How can a small helical protein grip a surface where flexible, positively charged arginines lie among exposed hydrophobic side chains? That is the problem posed by this site on a bacterial RNA 2',3'-cyclic phosphodiesterase. Every structure and binding verdict here is predicted from a model, not measured.

The target: MRLFVAVCLPAEIRERLASVQDRLRRARADVSWVKPANLHVTVKFLGETEPKLLPRIRPVLADAARKATAFAVTLAGVGTFGGRIPRVVWVGIREGAERLAPLAVAVEEGLAGVGFPKEKRGFAGHFTLGRVRSPNNVEALLAALRDEPTAPLGTVPVDRFILMQSELHPSGSVYSEIEAYPLGEPEREERGKETRCESPS

The starting binder, an 84-residue miniprotein: SLEEAAEKVLEADTEDEMYIALDEVIEGLSKEQKREFFVELARGARKDAQSQEIVARMGRALADIGAFDSKEEAFNVFQSALNE

Predicted structure:
Amino acid sequence: MRLFVAVCLPAEIRERLASVQDRLRRARADVSWVKPANLHVTVKFLGETEPKLLPRIRPVLADAARKATAFAVTLAGVGTFGGRIPRVVWVGIREGAERLAPLAVAVEEGLAGVGFPKEKRGFAGHFTLGRVRSPNNVEALLAALRDEPTAPLGTVPVDRFILMQSELHPSGSVYSEIEAYPLGEPEREERGKETRCESPS
Amino acid sequence: SLEEAAEKVLEADTEDEMYIALDEVIEGLSKEQKREFFVELARGARKDAQSQEIVARMGRALADIGAFDSKEEAFNVFQSALNE
Repeated sequence: MRLFVAVCLPAEIRERLASVQDRLRRARADVSWVKPANLHVTVKFLGETEPKLLPRIRPVLADAARKATAFAVTLAGVGTFGGRIPRVVWVGIREGAERLAPLAVAVEEGLAGVGFPKEKRGFAGHFTLGRVRSPNNVEALLAALRDEPTAPLGTVPVDRFILMQSELHPSGSVYSEIEAYPLGEPEREERGKETRCESPS
Repeated sequence: SLEEAAEKVLEADTEDEMYIALDEVIEGLSKEQKREFFVELARGARKDAQSQEIVARMGRALADIGAFDSKEEAFNVFQSALNE
């Protein structure tokens, strides 16, 4: 089974991202848009994993989550990356993004004890909104991206992470949730809404 | 060589840099050379799970620009290289 660890978005944030996607769809570019329910931040890729390792993985993830303190990140800005032709449409993570790296390190260090190698790339998180499939109407897409508001889209509580399963298919990956791991609560803060990922359909 | 080019893409520090390197490599490559290059990418991606996810996406992107006749073909090439 192919596994990864992710942070998911609250429903109201997913709805705001869906509205961004709807505006960008007006460009009629050839984009495979990520379903709002599937929007997430990847914390760690485990890859092809024997199911017999799950009993060793679960306590490691629980320990990493317990030792971390919940925080929040701010989503703002839309953009693309790729060379001459954009490949990905993304939304940026601004305030609080610096706290994602320590969380990823803690998860990675725990999983190293189970035998999962460290990831080569330090990657600051962003949310993929869609993947560009061809150059059709790319200039209209780029114009629509420049027209997007620069104001923050919202705040995402990072109060848990999820062990996810991925199935590779010719048309794209299909995700399902295995288990959620709550982070430690900050003292004196009221808990926000519980965050969940929904299975792709 | 296409193997050396694949190593350059896979050694990039970020996914964004991987896509920039990909575009630089495939510039001017024939359809057959793009396919051979993708085989080398997939072989090199065996070393880590993050590269495997990114290269799987690159295979779909290469199919979309005509390097493969279908996404199914690109996926089969990717899986074959992973299982070597």

Each mutant is built on, and compared with, the best binder so far, called the working design. All replacements are in the binder, and positions are numbered along each chain.

## Mutant 1: helices 2 and 4

Problem: Y19 has no steady contact, S51 hydrogen-bonds to target R121, and R57 sits near the like-charged target R131. What does Y19F/S51E/R57E do?

Solution: It scores far above the start and becomes the working design. F19 packs against target R131, E51 forms salt bridges with target K120 and R121, and E57 pairs with target R133. Trading repulsion for attraction probably helps, though no single replacement can be credited.

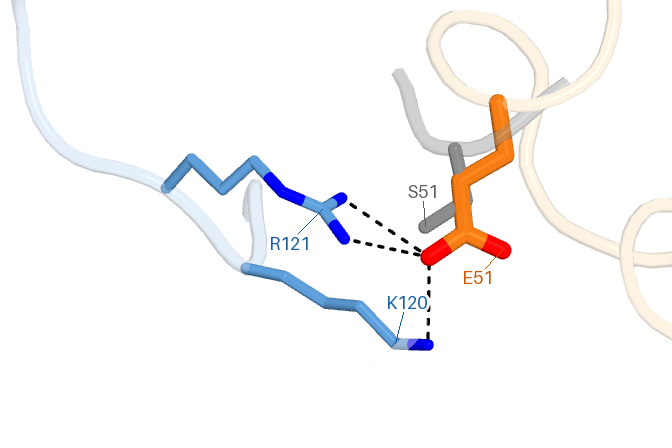
S51E beside target K120 and R121, with the old side chain gray, the new one orange and target residues blue. Only one of the repeated predictions is pictured each time, with dashes for its possible hydrogen bonds; the description keeps to bonds found in a majority of the models.

## Mutant 2: position 53

Problem: E53 pairs with target R2, rests against F45 and hydrogen-bonds to S166 and S173. How does E53W fare?

Solution: It is predicted to be deleterious. Tryptophan keeps only the contact with target F45, suggesting that its bulk cannot make up for the lost polar interactions.

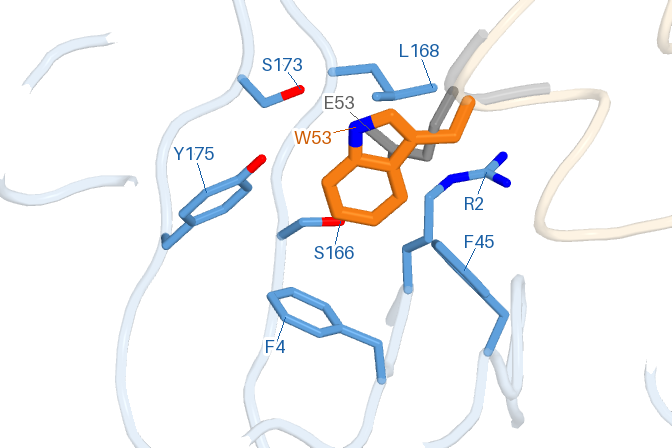
E53W near target R2, F45, S166 and S173.

## Mutant 3: position 60

Problem: R60 lies along target P170 to G172 and hydrogen-bonds to the backbone of H169 and P170. What happens with R60Y?

Solution: The mutant scores far below the working design. Tyrosine retains only the bond to target H169 and the contact with G172. A flexible arginine, with several hydrogen-bond donors, probably follows this turn better than a rigid ring.

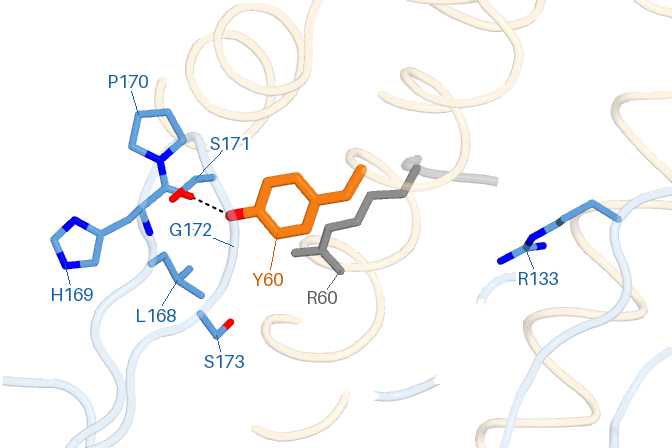
R60Y at the target turn from H169 to G172.

## Mutant 4: position 75

Problem: F75, on helix 5, covers target L168, H169 and P170. What is the effect of F75K?

Solution: It is predicted to be strongly deleterious, and the model finds no reliable binding arrangement. A charged chain likely makes a poor cover for this largely nonpolar patch.

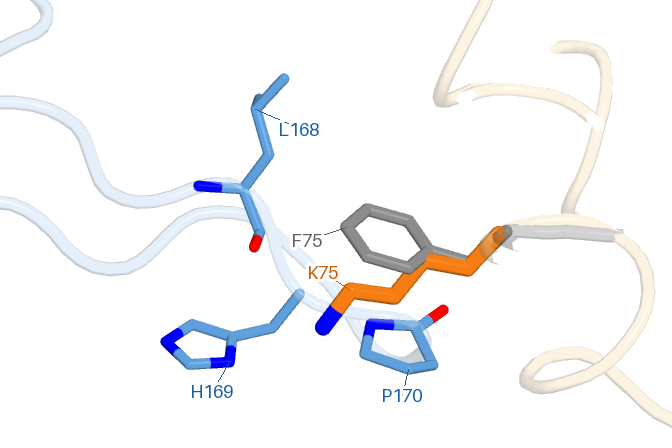
F75K laid onto the earlier design's pose, with target L168, H169 and P170.

## Mutant 5: positions 12, 23 and 75

Problem: The backbone of A12 bonds to target R121, D23 pairs with target R87, and F75 covers the same patch as before. What about A12Y/D23E/F75E?

Solution: This scores far below the working design, again without a trustworthy placement. A charge at 75 could be explanation enough, so the other replacements cannot be judged.

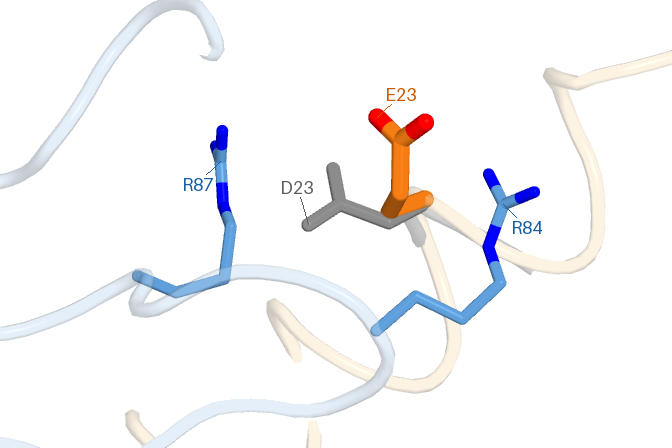
D23E laid onto the earlier design's pose, with target R84 and R87.

## Mutant 6: position 18

Problem: M18, on helix 2, only grazes target R121. How does M18F compare?

Solution: The prediction is strongly deleterious. F18 does pack against target R121, but elsewhere binder E15 and F19 lose their contacts with target R131, and D16 leaves target V88. The ring may unsettle its own helix.

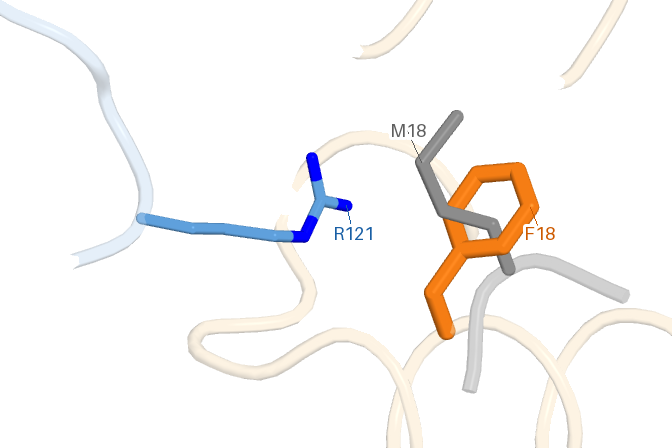
M18F beside target R121.

## Mutant 7: positions 27, 51 and 52

Problem: E27 pairs with target R84, E51 pairs with target K120 and R121, and Q52 hydrogen-bonds to target R2. What follows from E27Q/E51Y/Q52W?

Solution: The mutant scores below the working design. W52 leans on target R2, but Q27 and Y51 find no steady partners, and binder E53 loses its bridge to R2. The combined loss of charge pairs is a plausible cause.

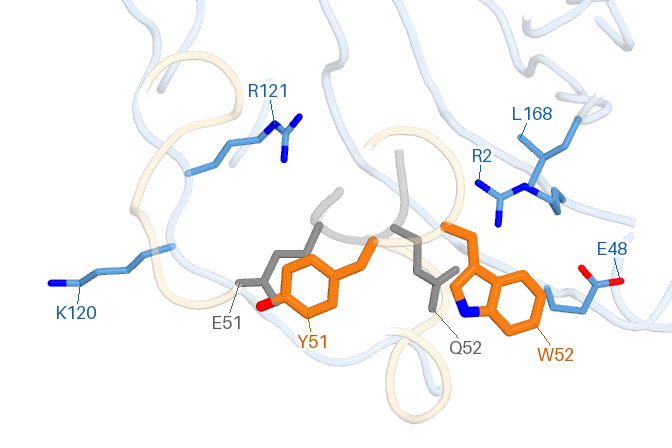
E51Y and Q52W near target R2, K120 and R121.

## Mutant 8: positions 13, 16 and 50

Problem: D13 brushes target R121, D16 touches target F81 and V88 and bonds to H126, and Q50 rests on target F45. How does D13E/D16Q/Q50Y do?

Solution: It is predicted to be neutral and is not kept. E13 stays peripheral, Q16 bonds to the backbone of target I85, R87 and V88, and Y50 also reaches target R121. Losses, including the bridge from binder E27 to target R84, may offset these gains.

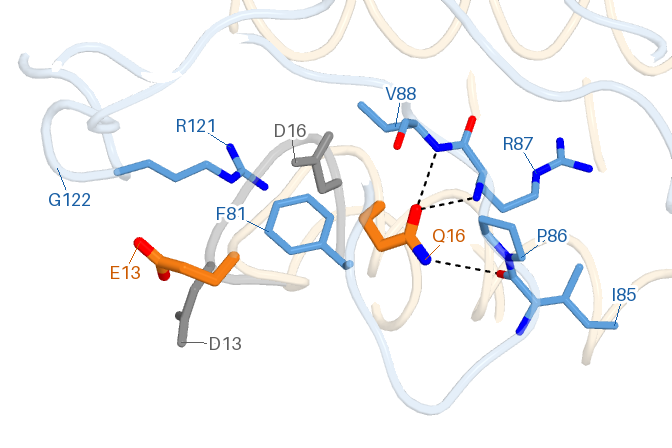
D16Q and D13E with target F81, R87, V88 and R121.

## Mutant 9: position 56

Problem: A56, on helix 4, has no lasting contact with the target. What does A56F change?

Solution: It scores above the working design and is carried forward. The ring packs against target L168, H169 and G172, probably burying surface that alanine cannot reach.

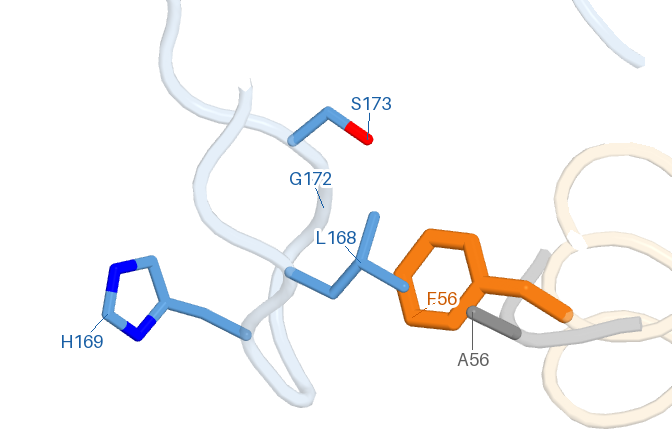
A56F with target L168, H169 and G172.

## Mutant 10: positions 12, 50 and 57

Problem: A12 bonds through its backbone to target R121, Q50 touches target F45, and E57 now bridges target R131 and R133. Where does A12D/Q50L/E57W land?

Solution: It lands far below the working design. D12 keeps the backbone bond, and L50 touches target F45 and E119. W57 lies against target R131 but forms neither salt bridge, a likely contributor to the drop.

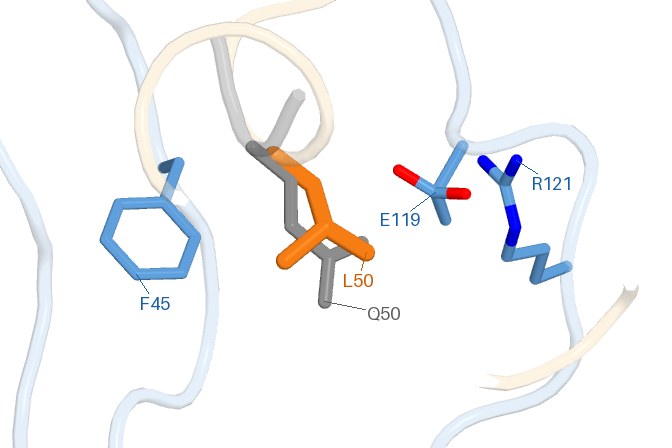
Q50L near target F45, E119 and R121.

## Mutant 11: positions 20, 35 and 61

Problem: I20 touches target G82, R35 has no steady partner, and A61 skims target R87 and R133. What comes of I20V/R35K/A61D?

Solution: The trio is predicted to be beneficial and joins the working design. V20 nestles against target F81, G82 and R87, D61 pairs with R87, and K35 stays uninvolved. Both the packing and the new charge pair could contribute.

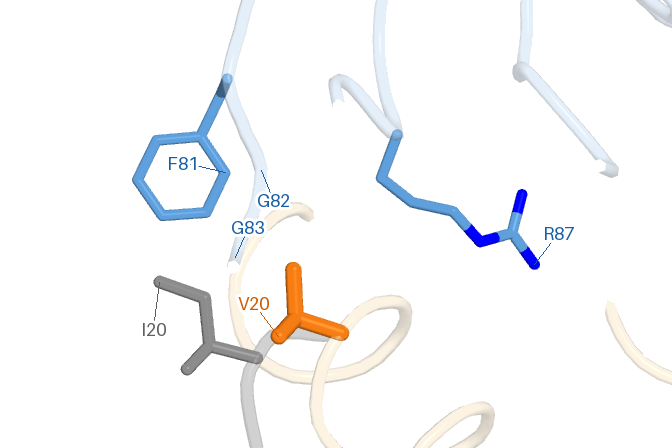
I20V with target F81, G82 and R87.

## Mutant 12: positions 27, 53 and 64

Problem: E27, E53 and D64 pair with target R84, R2 and R133, respectively. What does E27Q/E53Q/D64E do?

Solution: It scores level with the working design, which stands. Q27 loses its partner, Q53 touches target F45 and bonds to S173, and E64 keeps its bridge. The charges at 27 and 53 therefore seem dispensable here, and unlike tryptophan, glutamine at 53 still makes a polar contact.

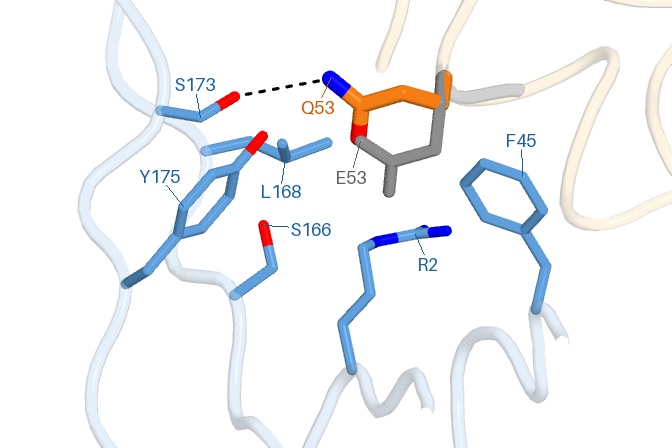
E53Q near target R2, F45 and S173.

## Mutant 13: position 65

Problem: I65, on helix 4, makes only glancing contact with target R133. How does I65D fare?

Solution: The replacement is predicted to be neutral and is set aside. D65 finds no steady partner, suggesting that an acid gains little merely by being near an arginine.

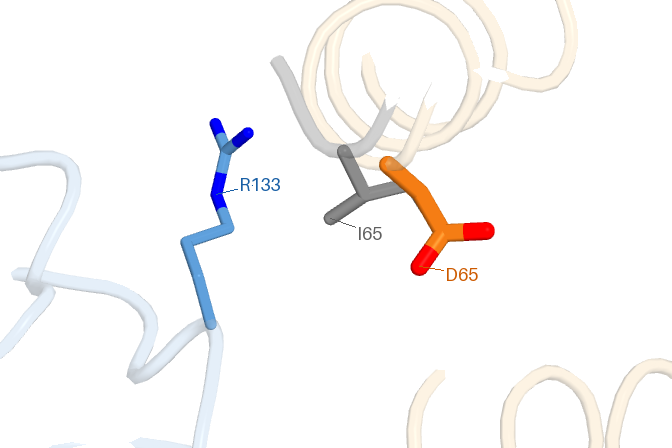
I65D near target R133.

## Mutant 14: positions 19, 64 and 75

Problem: F19 packs against target R87 and R131, D64 pairs with target R133, and F75 covers target L168 to P170. What happens with F19N/D64N/F75H?

Solution: This mutant scores below the working design. N19 loses target R131, and N64 touches R133 without a salt bridge. H75 keeps its patch and bonds to the backbone of target L168. A ring may suit 75 better than a charged chain, but the cost cannot be assigned to one replacement.

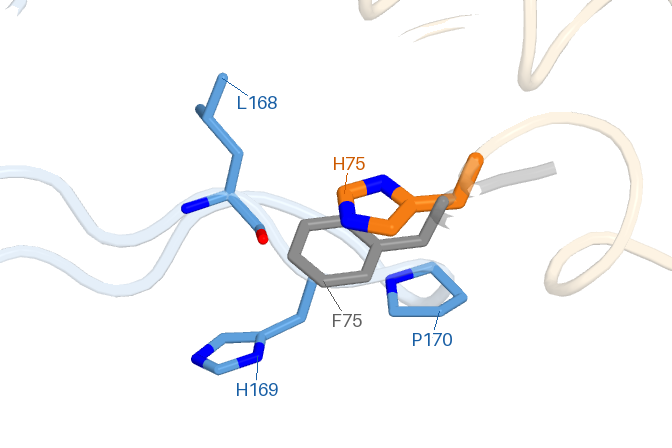
F75H with target L168, H169 and P170.

## Mutant 15: positions 57, 61 and 78

Problem: E57 pairs with target R131, D61 pairs with target R87, and F78 rests on target L168. What is the effect of E57Y/D61N/F78Q?

Solution: It is predicted to be strongly deleterious. The binder shifts, and although Y57 bonds to the backbone of target R87 and V132, both salt bridges vanish and Q78 loses contact. Weakening charge pairing and hydrophobic packing together is probably too costly.

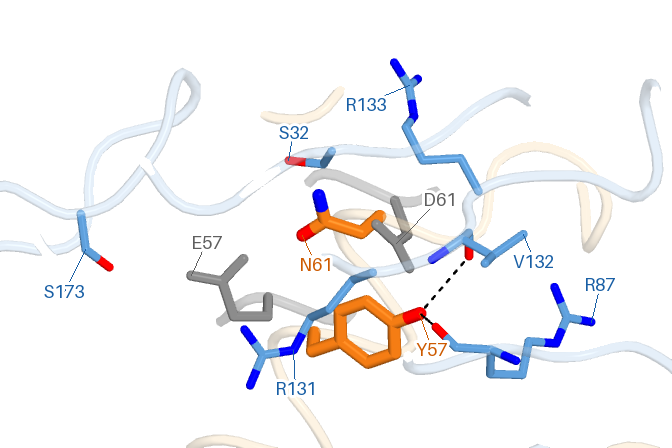
E57Y and D61N near target R87, R131, V132 and R133.

## What this target wants

The best design is mutant 11, carrying Y19F/I20V/R35K/S51E/A56F/R57E/A61D. It scores far above the start, with a confidently modelled interface.

Its sequence: SLEEAAEKVLEADTEDEMFVALDEVIEGLSKEQKKEFFVELARGARKDAQEQEIVFEMGRDLADIGAFDSKEEAFNVFQSALNE

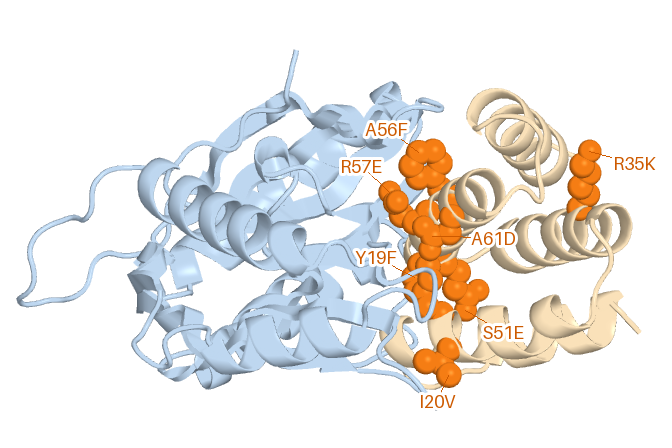
The final complex, with the target pale blue, the binder pale orange and side chains that differ from the start as orange spheres.

The predictions favor acids at binder positions 51, 57 and 61, facing target K120, R121, R131 and R87, though these were only tested in combinations. Acids at 23 and 64 add pairs with target R87 and R133, while the charges at 27 and 53 look negotiable.

Single replacements give firmer evidence for phenylalanine at 56 and 75, covering the target's L168 to G172 stretch, and for arginine at 60, bonding to its backbone. Binder F78 extends that cover, and F19 and V20 pack around target R87.

The models argue against a charge at 75, phenylalanine at 18, and aromatic rings in place of the polar side chains at 53, 60 and probably 57.